# Side-chain swaps in a nanobody designed against a YdhG-like domain-containing protein

The target was a YdhG-like domain-containing protein from Pseudomonadota.

Target sequence: MQDEIIERLKILVLSVEPNAGFVEKYGGVIVESIAGQPKSQFCGVFAYTSHVSLEFTHGAQLDDPDEILEGRGKRRRHIKLVGLSDIVEKRCEDFLSQAYRLTGFKTVSSDQLLKPG

Starting nanobody, numbered sequentially along the chain: QVQLVESGGGSVQAGGSLRLSCAASGNTSSASTYGWFRQAPGKEREGVAALFVIIRLEYYADSVKGRFTVSLDNAKNTVYLQMNSLKPEDTALYYCAARTEFRLYKVLNYKEYEYWGQGTQVTVSA

Predicted structure:
């Protein structure tokens, strides 16, 4: 189940940005809007024991009127996915599109690079 | 331009199965999503199942989860709806639909679809 969710999310990322770079780290993938540039990362997909987490580097800036995004940090937010239908129900395409559009206005410093947990 | 032709409808007793086919032609490479919809007399057209072609993701209405399966045969450009454990409330005119814009929002809303077949009748008797 989790491997299927990760694979579908990677395909969805490519539908938003065909030139996205994937870096395998921490048992998942980090997504760079400019392949090979760590400061261009904007999301990551990580497997946990009971779910997959789709994490957004600047998730606090995403438009989220239905409060779907989770997280308490200053910048990061995430979506927990336990099944394939969550990709639709939790609006992953919309949040990925918003997060990708933000990459034209922000880069991350090295201390902001994504890590699980 | 995508043309859609449904077939495979008919009459069946409750508990039975049917497989609907939707033959797609024309500019089928432009279709991002196929949907199956149904309309019973006096009711609004409702979404039953959707197939996101690029991400190979199936999505179902709660009323049919576990009983219906949508699939695509790329070689034949044909979308299928396998309907198992049919109930009298599944009786309806079933439509195949397609759209070109890729988005996951409102995928079971008939107003989001551009191309439509003419429908095939499914009748489930008690």
């Amino acid at each position: 189940m989790q491997d299927e969710i990760i694979e579908r999310l990677k395909i969805l990322v490519l539908s938003v940005e065909p030139n996205a770079g994937f870096v395998e780290k921490y048992g998942g993938v980090i997504v760079e809007s400019i392949a090979g540039q760590p400061k261009s990362q904007f999301c990551g997909v990580f497997a946990y024991t009971s779910h997959v987490s789709l994490e957004f580097t600047h998730g606090a800036q995403l438009d989220d009127p239905d409060e779907i995004l989770e997280g308490r940090g200053k910048r990061r937010r995430h979506i927990k996915l336990v099944g394939l239908s969550d990709i639709v129900e939790k609006r992953c395409e919309d949040f990925l599109s918003q997060a990708y559009r933000l990459t034209g206005f922000k880069t991350v410093s090295s201390d902001q690079l994504l890590k699980p947990g | 331009q995508v043309q859609l032709v449904e077939s495979g409808g008919g009459s069946v007793q409750a508990g039975g199965s049917l497989r609907l086919s939707c033959a797609a032609s024309g500019n089928t490479s432009s279709a991002s999503t196929y949907g199956w919809f149904r309309q019973a007399p006096g009711k609004e057209r409702e979404g039953v199942a959707a197939l996101f072609v690029i991400i190979r993701l199936e999505y179902y209405a709660d009323s049919v989860k576990g009983r219906f399966t949508v699939s695509l045969d790329n070689a034949k450009n044909t979308v299928y709806l396998q309907m198992n454990s049919l109930k009298p409330e599944d009786t309806a005119l079933y439509y195949c639909a397609a759209r070109t814009e890729f988005r996951l929002y409102k995928v079971l809303n008939y107003k989001e679809y551009e191309y439509w077949g003419q429908g095939t009748q499914v009748t489930v008797s008690a």

All structures and effects described here are model-based predictions, and none has been checked by experiment.

## The loops facing target Glu93 and Arg8

The first design carried R103G in the nanobody's CDR3, a swap predicted to improve binding. Arg103 had only grazed target Glu93, and glycine did the same, but the neighboring binder residue Leu104 gained a backbone hydrogen bond to Glu93. Glycine allows backbone angles that other residues resist, so it may have let the loop settle into this bond. The design became the parent sequence, from which the next swaps were made.

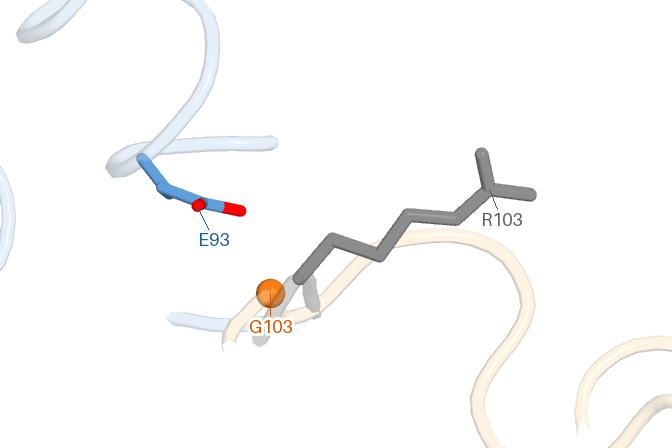
R103G beside target Glu93, with the old side chain in gray, the new one in orange and target residues in blue. Throughout, dashed lines are the polar contacts of just the one model drawn; some don't hold up in repeat predictions, and the text doesn't count them.

Combining R56S and L57F in CDR2 with G103A in CDR3 was predicted to impair binding severely. In the parent sequence, Arg56 formed a salt bridge with target Glu7 and a backbone hydrogen bond to target Arg8, despite lying near that residue's like charge. Binder Leu57 rested against target Leu84 and Ile87, while Gly103 brushed Glu93. The variant could not be placed reliably on the target. A lost charge, a bulkier ring or a stiffer loop could each have contributed, and all three swaps were dropped.

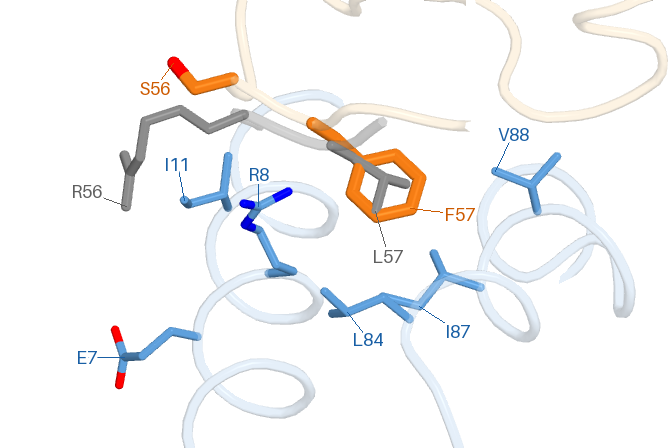
L57F and R56S with target Glu7, Arg8, Ile11, Leu84, Ile87 and Val88.

The next design joined I54K and R56N in CDR2 with Y110K in CDR3, and was predicted to be tolerated, with no clear gain or loss. Lys54 skimmed target Ile11 and Ser15 as isoleucine had, and binder position 110 made no lasting contact with either side chain. Asn56 kept the backbone bond to target Arg8 but gave up both the Glu7 salt bridge and the repulsion from Arg8. Those changes may have offset each other, although the added lysines could also have compensated. The parent sequence was retained.

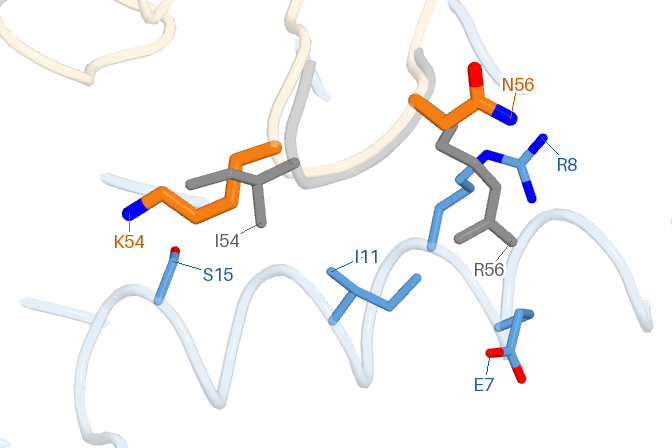
R56N and I54K with target Glu7, Arg8, Ile11 and Ser15.

L104R, in CDR3, was computed to be highly unfavorable. Leu104 had nestled against target Leu12, Ile87 and Glu93 while its backbone bonded to Glu93, and with arginine no dependable binding arrangement emerged. The nearby acid might seem to invite a positive charge, but the leucine's other partners were hydrophobic and probably made a poor environment for one. Leucine stayed.

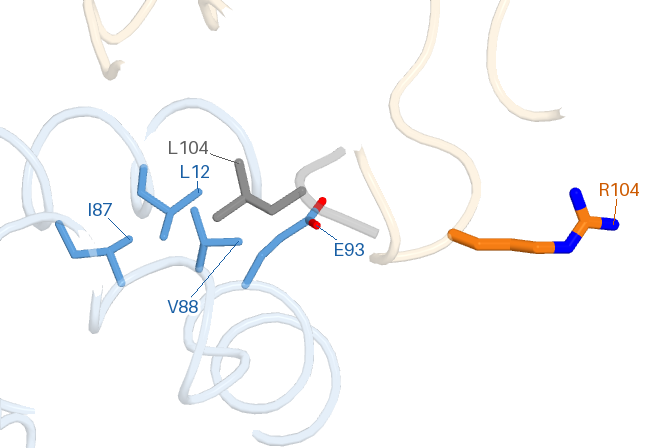
L104R laid onto the parent sequence's pose, with target Leu12, Ile87, Val88 and Glu93.

## The CDR2 tip and the flanks of CDR3

A design with I54L and I55L in CDR2 and R99K in CDR3 was expected to help binding. Ile54 had made only glancing contact with target Ile11 and Ser15, whereas Leu54 packed against Ile11. Leu55 preserved the backbone bond to target Arg8 and the contact with Ile11, and also reached Leu12. Binder position 99 stayed clear of the target. Leucine branches one carbon farther from the backbone than isoleucine, which may have suited this helical surface, though this design could not apportion the credit. All three swaps entered the parent sequence.

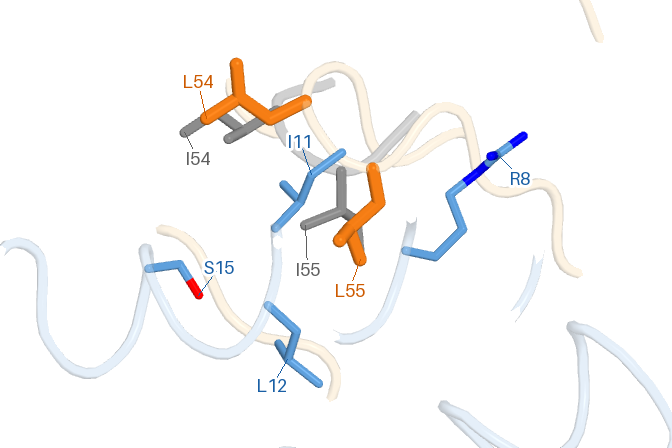
I55L and I54L with target Arg8, Ile11, Leu12 and Ser15.

The CDR3 swap T100E was predicted to be harmful. Neither threonine nor glutamate held a steady contact with the target, so the contacts did not explain the result. An effect on loop shape or overall charge was possible, and Thr100 was kept.

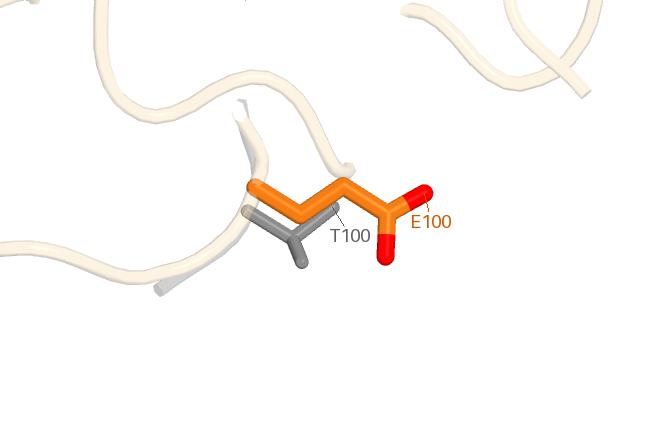
T100E, with no target residue close enough to be drawn.

R56D, made alone in CDR2, was expected to hurt binding. Aspartate retained the backbone bond to target Arg8 and removed the like-charge pairing with it, but it lost the Glu7 salt bridge and formed none with Arg8. Since neutral asparagine had been tolerated alongside other swaps, the cost may have come partly from placing a negative charge near Glu7. Arg56 remained.

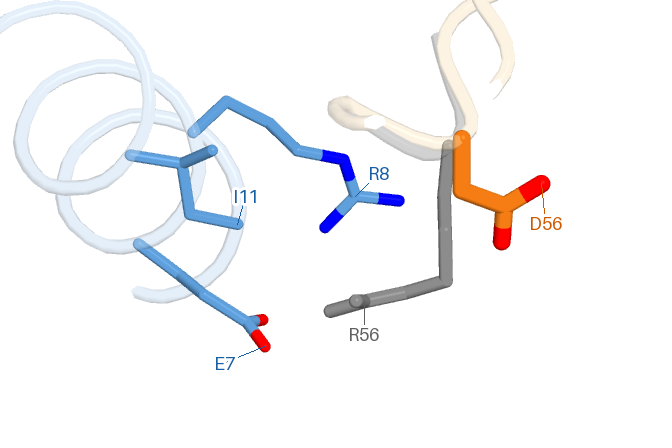
R56D with target Glu7, Arg8 and Ile11.

At the adjacent CDR2 position, L57R was predicted to be severely damaging. Leu57 had lain against target Leu84 and Ile87, and the arginine variant yielded no credible docked structure. A long, charged side chain was probably ill suited to that nonpolar patch. The earlier design containing Phe57 had also lost its placement, consistent with a preference for a compact aliphatic residue, although other swaps clouded that case. The parent sequence kept its leucine.

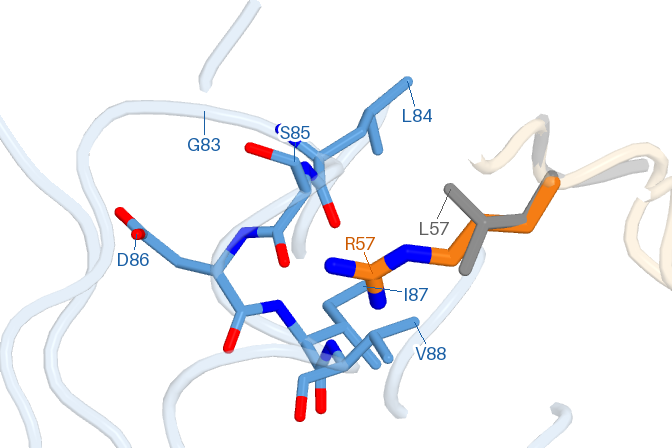
L57R laid onto the parent sequence's pose, with target Gly83, Leu84, Ser85, Asp86, Ile87 and Val88.

For K106G in CDR3, the prediction was a large impairment of binding. Position 106 had no persistent target contact before or after, leaving no direct explanation. Glycine may have loosened the loop that presented binder Phe102 and Leu104. The swap was discarded.

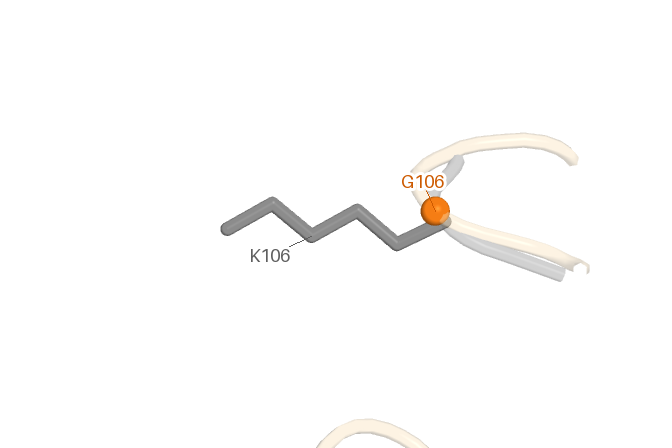
K106G, with no target residue near enough to be shown.

Pairing L54I with R56Q in CDR2 was computed to be unfavorable. Position 54 slipped from close packing on target Ile11 to a marginal touch. Gln56 maintained the backbone bond to target Arg8 but lost the Glu7 salt bridge along with the repulsion from Arg8. Either swap could have been responsible, and neither was carried forward.

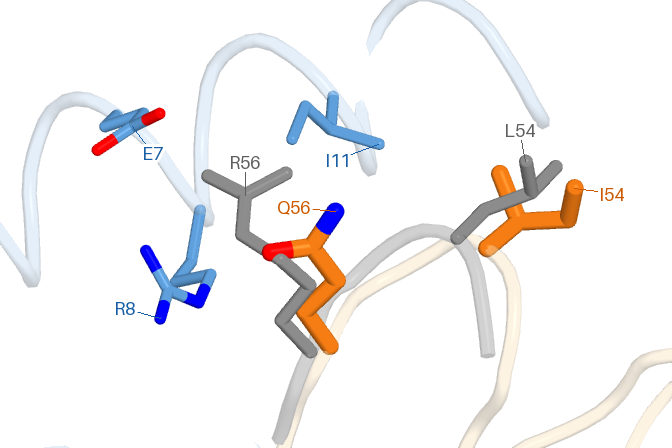
R56Q and L54I with target Glu7, Arg8 and Ile11.

## The edges of CDR2

The CDR2 swap F52I was predicted to be advantageous. Phe52 had leaned on target Val88, whereas isoleucine made no stable contact, and binder Arg56 also lost its backbone bond to target Arg8. These losses could not account for the gain. The smaller side chain perhaps let the surrounding loops sit more comfortably. Ile52 joined the parent sequence.

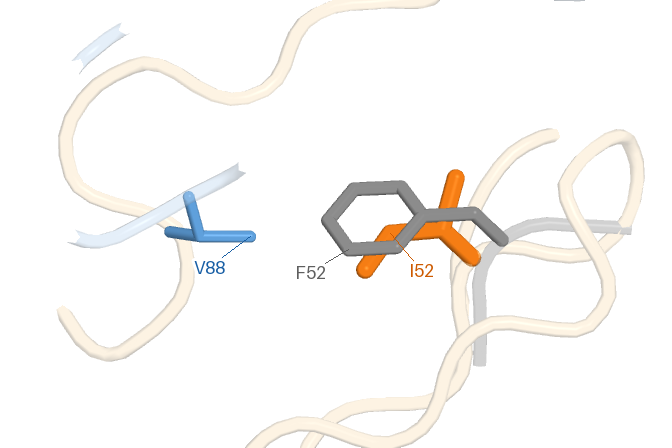
F52I beside target Val88.

Together, E58G in CDR2 and E112R in CDR3 were predicted to be helpful. Neither position engaged the target steadily before or after, and binder Leu57 lost its contact with target Ile87, so the contacts again offered no reason for the outcome. The pair removed two acids and added a base, which may have suited a target surface bearing Glu7, Glu89 and Glu93. Added flexibility at position 58 was another possibility. Both swaps were adopted, with their separate effects unknown.

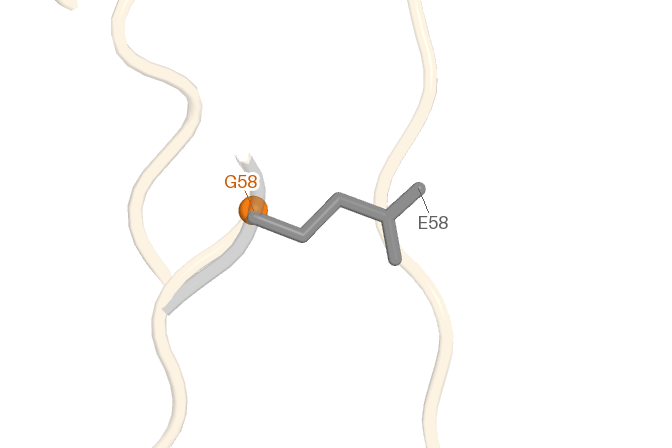
E58G, with no target residue close enough to appear.

## The patch around target Leu12

L104Y in CDR3 was predicted to impair binding. Tyrosine kept the packing and backbone bond with target Glu93 but traded target Leu12 for Val88, and binder Phe102 lost Leu12 as well. Elsewhere, binder Leu54 gained contact with target Ser15, binder Tyr105 met target Arg91, and binder Asp62 was relieved of its proximity to the like-charged target Glu89. The larger ring apparently shifted the interface, and these gains seemed not to repay the lost grip on Leu12. Leu104 was retained.

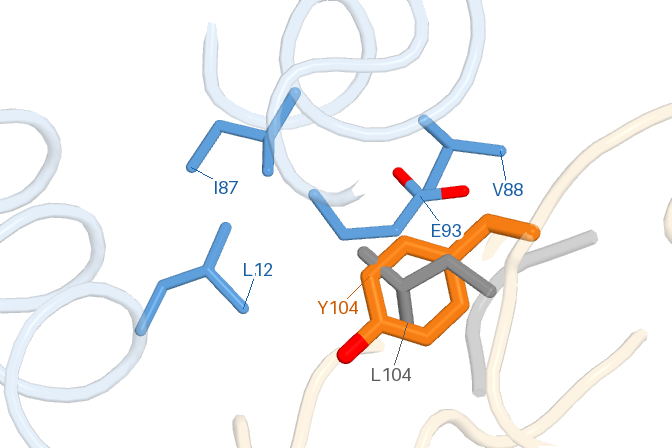
L104Y with target Leu12, Ile87, Val88 and Glu93.

Also in CDR3, F102I was expected to hurt binding greatly. The phenylalanine ring had spanned target Leu12 and Glu93, whereas isoleucine held no lasting contact, and binder Leu104 lost Leu12 too. The shorter, branched side chain probably could neither reach the helices nor brace its neighbor. Phe102 stayed.

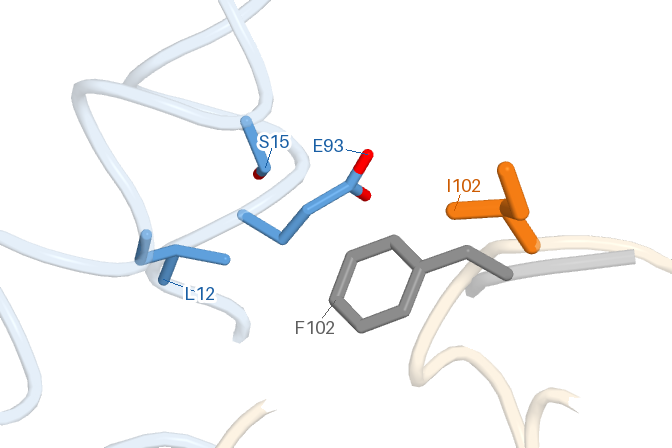
F102I with target Leu12, Ser15 and Glu93.

Reversing an earlier CDR2 swap with L55I was computed to be unfavorable. Isoleucine kept the backbone bond to target Arg8 and the contact with Ile11 but no longer reached Leu12. Binder Leu104 also lost both its Leu12 contact and its backbone bond to target Glu93. This single swap supported a contribution from Leu55 to the earlier three-swap gain, and suggested that the two loops steadied each other over Leu12. The parent sequence was unchanged.

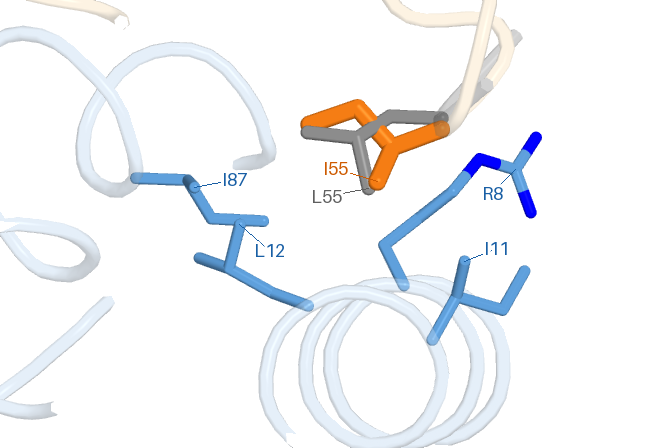
L55I with target Arg8, Ile11, Leu12 and Ile87.

## The whole interface

The best design carried F52I, I54L, I55L, E58G, R99K, R103G and E112R. It was predicted to bind far better than the starting nanobody, and its interface was modelled with confidence.

Final sequence: QVQLVESGGGSVQAGGSLRLSCAASGNTSSASTYGWFRQAPGKEREGVAALIVLLRLGYYADSVKGRFTVSLDNAKNTVYLQMNSLKPEDTALYYCAAKTEFGLYKVLNYKRYEYWGQGTQVTVSA

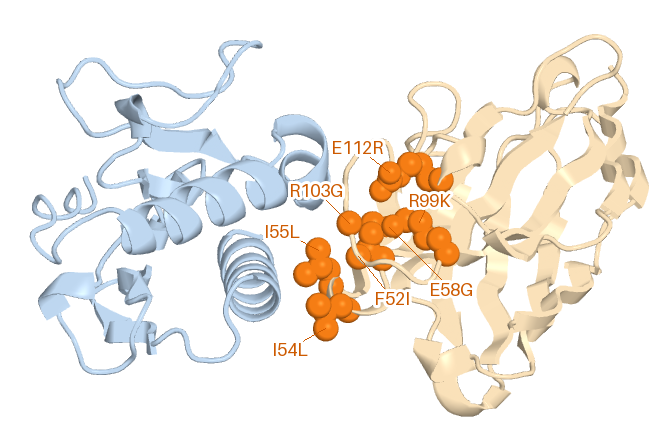
The final complex, with the target in pale blue, the binder in pale orange and side chains that differ from the start as orange spheres.

On this target, the predictions favored hydrophobic coverage of Leu12 from both loops, by Leu55 in CDR2 and by aromatic Phe102 and aliphatic Leu104 in CDR3. Around that core, binder Leu54 and Leu55 covered target Ile11, binder Leu57 met target Leu84, and binder Tyr59, which was never varied, lay across target Ser85, Val88 and Glu89.

The modelled polar anchors were backbone hydrogen bonds from binder Leu55 to target Arg8 and from binder Leu104 to target Glu93, the latter appearing with glycine at position 103. Salt bridges joined binder Arg56 to target Glu7 and framework Lys65 to target Glu89. Like-charge pairings persisted between binder Arg56 and target Arg8 and between binder Asp62 and target Glu89.

The predictions argued against arginine at the hydrophobic binder positions 57 and 104, tyrosine at 104, isoleucine at 55 or 102, and acids at 56 or 100. Away from direct contact, they favored isoleucine over phenylalanine at 52, Gly58 with Arg112 as a pair, and lysine over glycine at 106. Above all, they favored side chains shaped to keep both loops seated on target Leu12.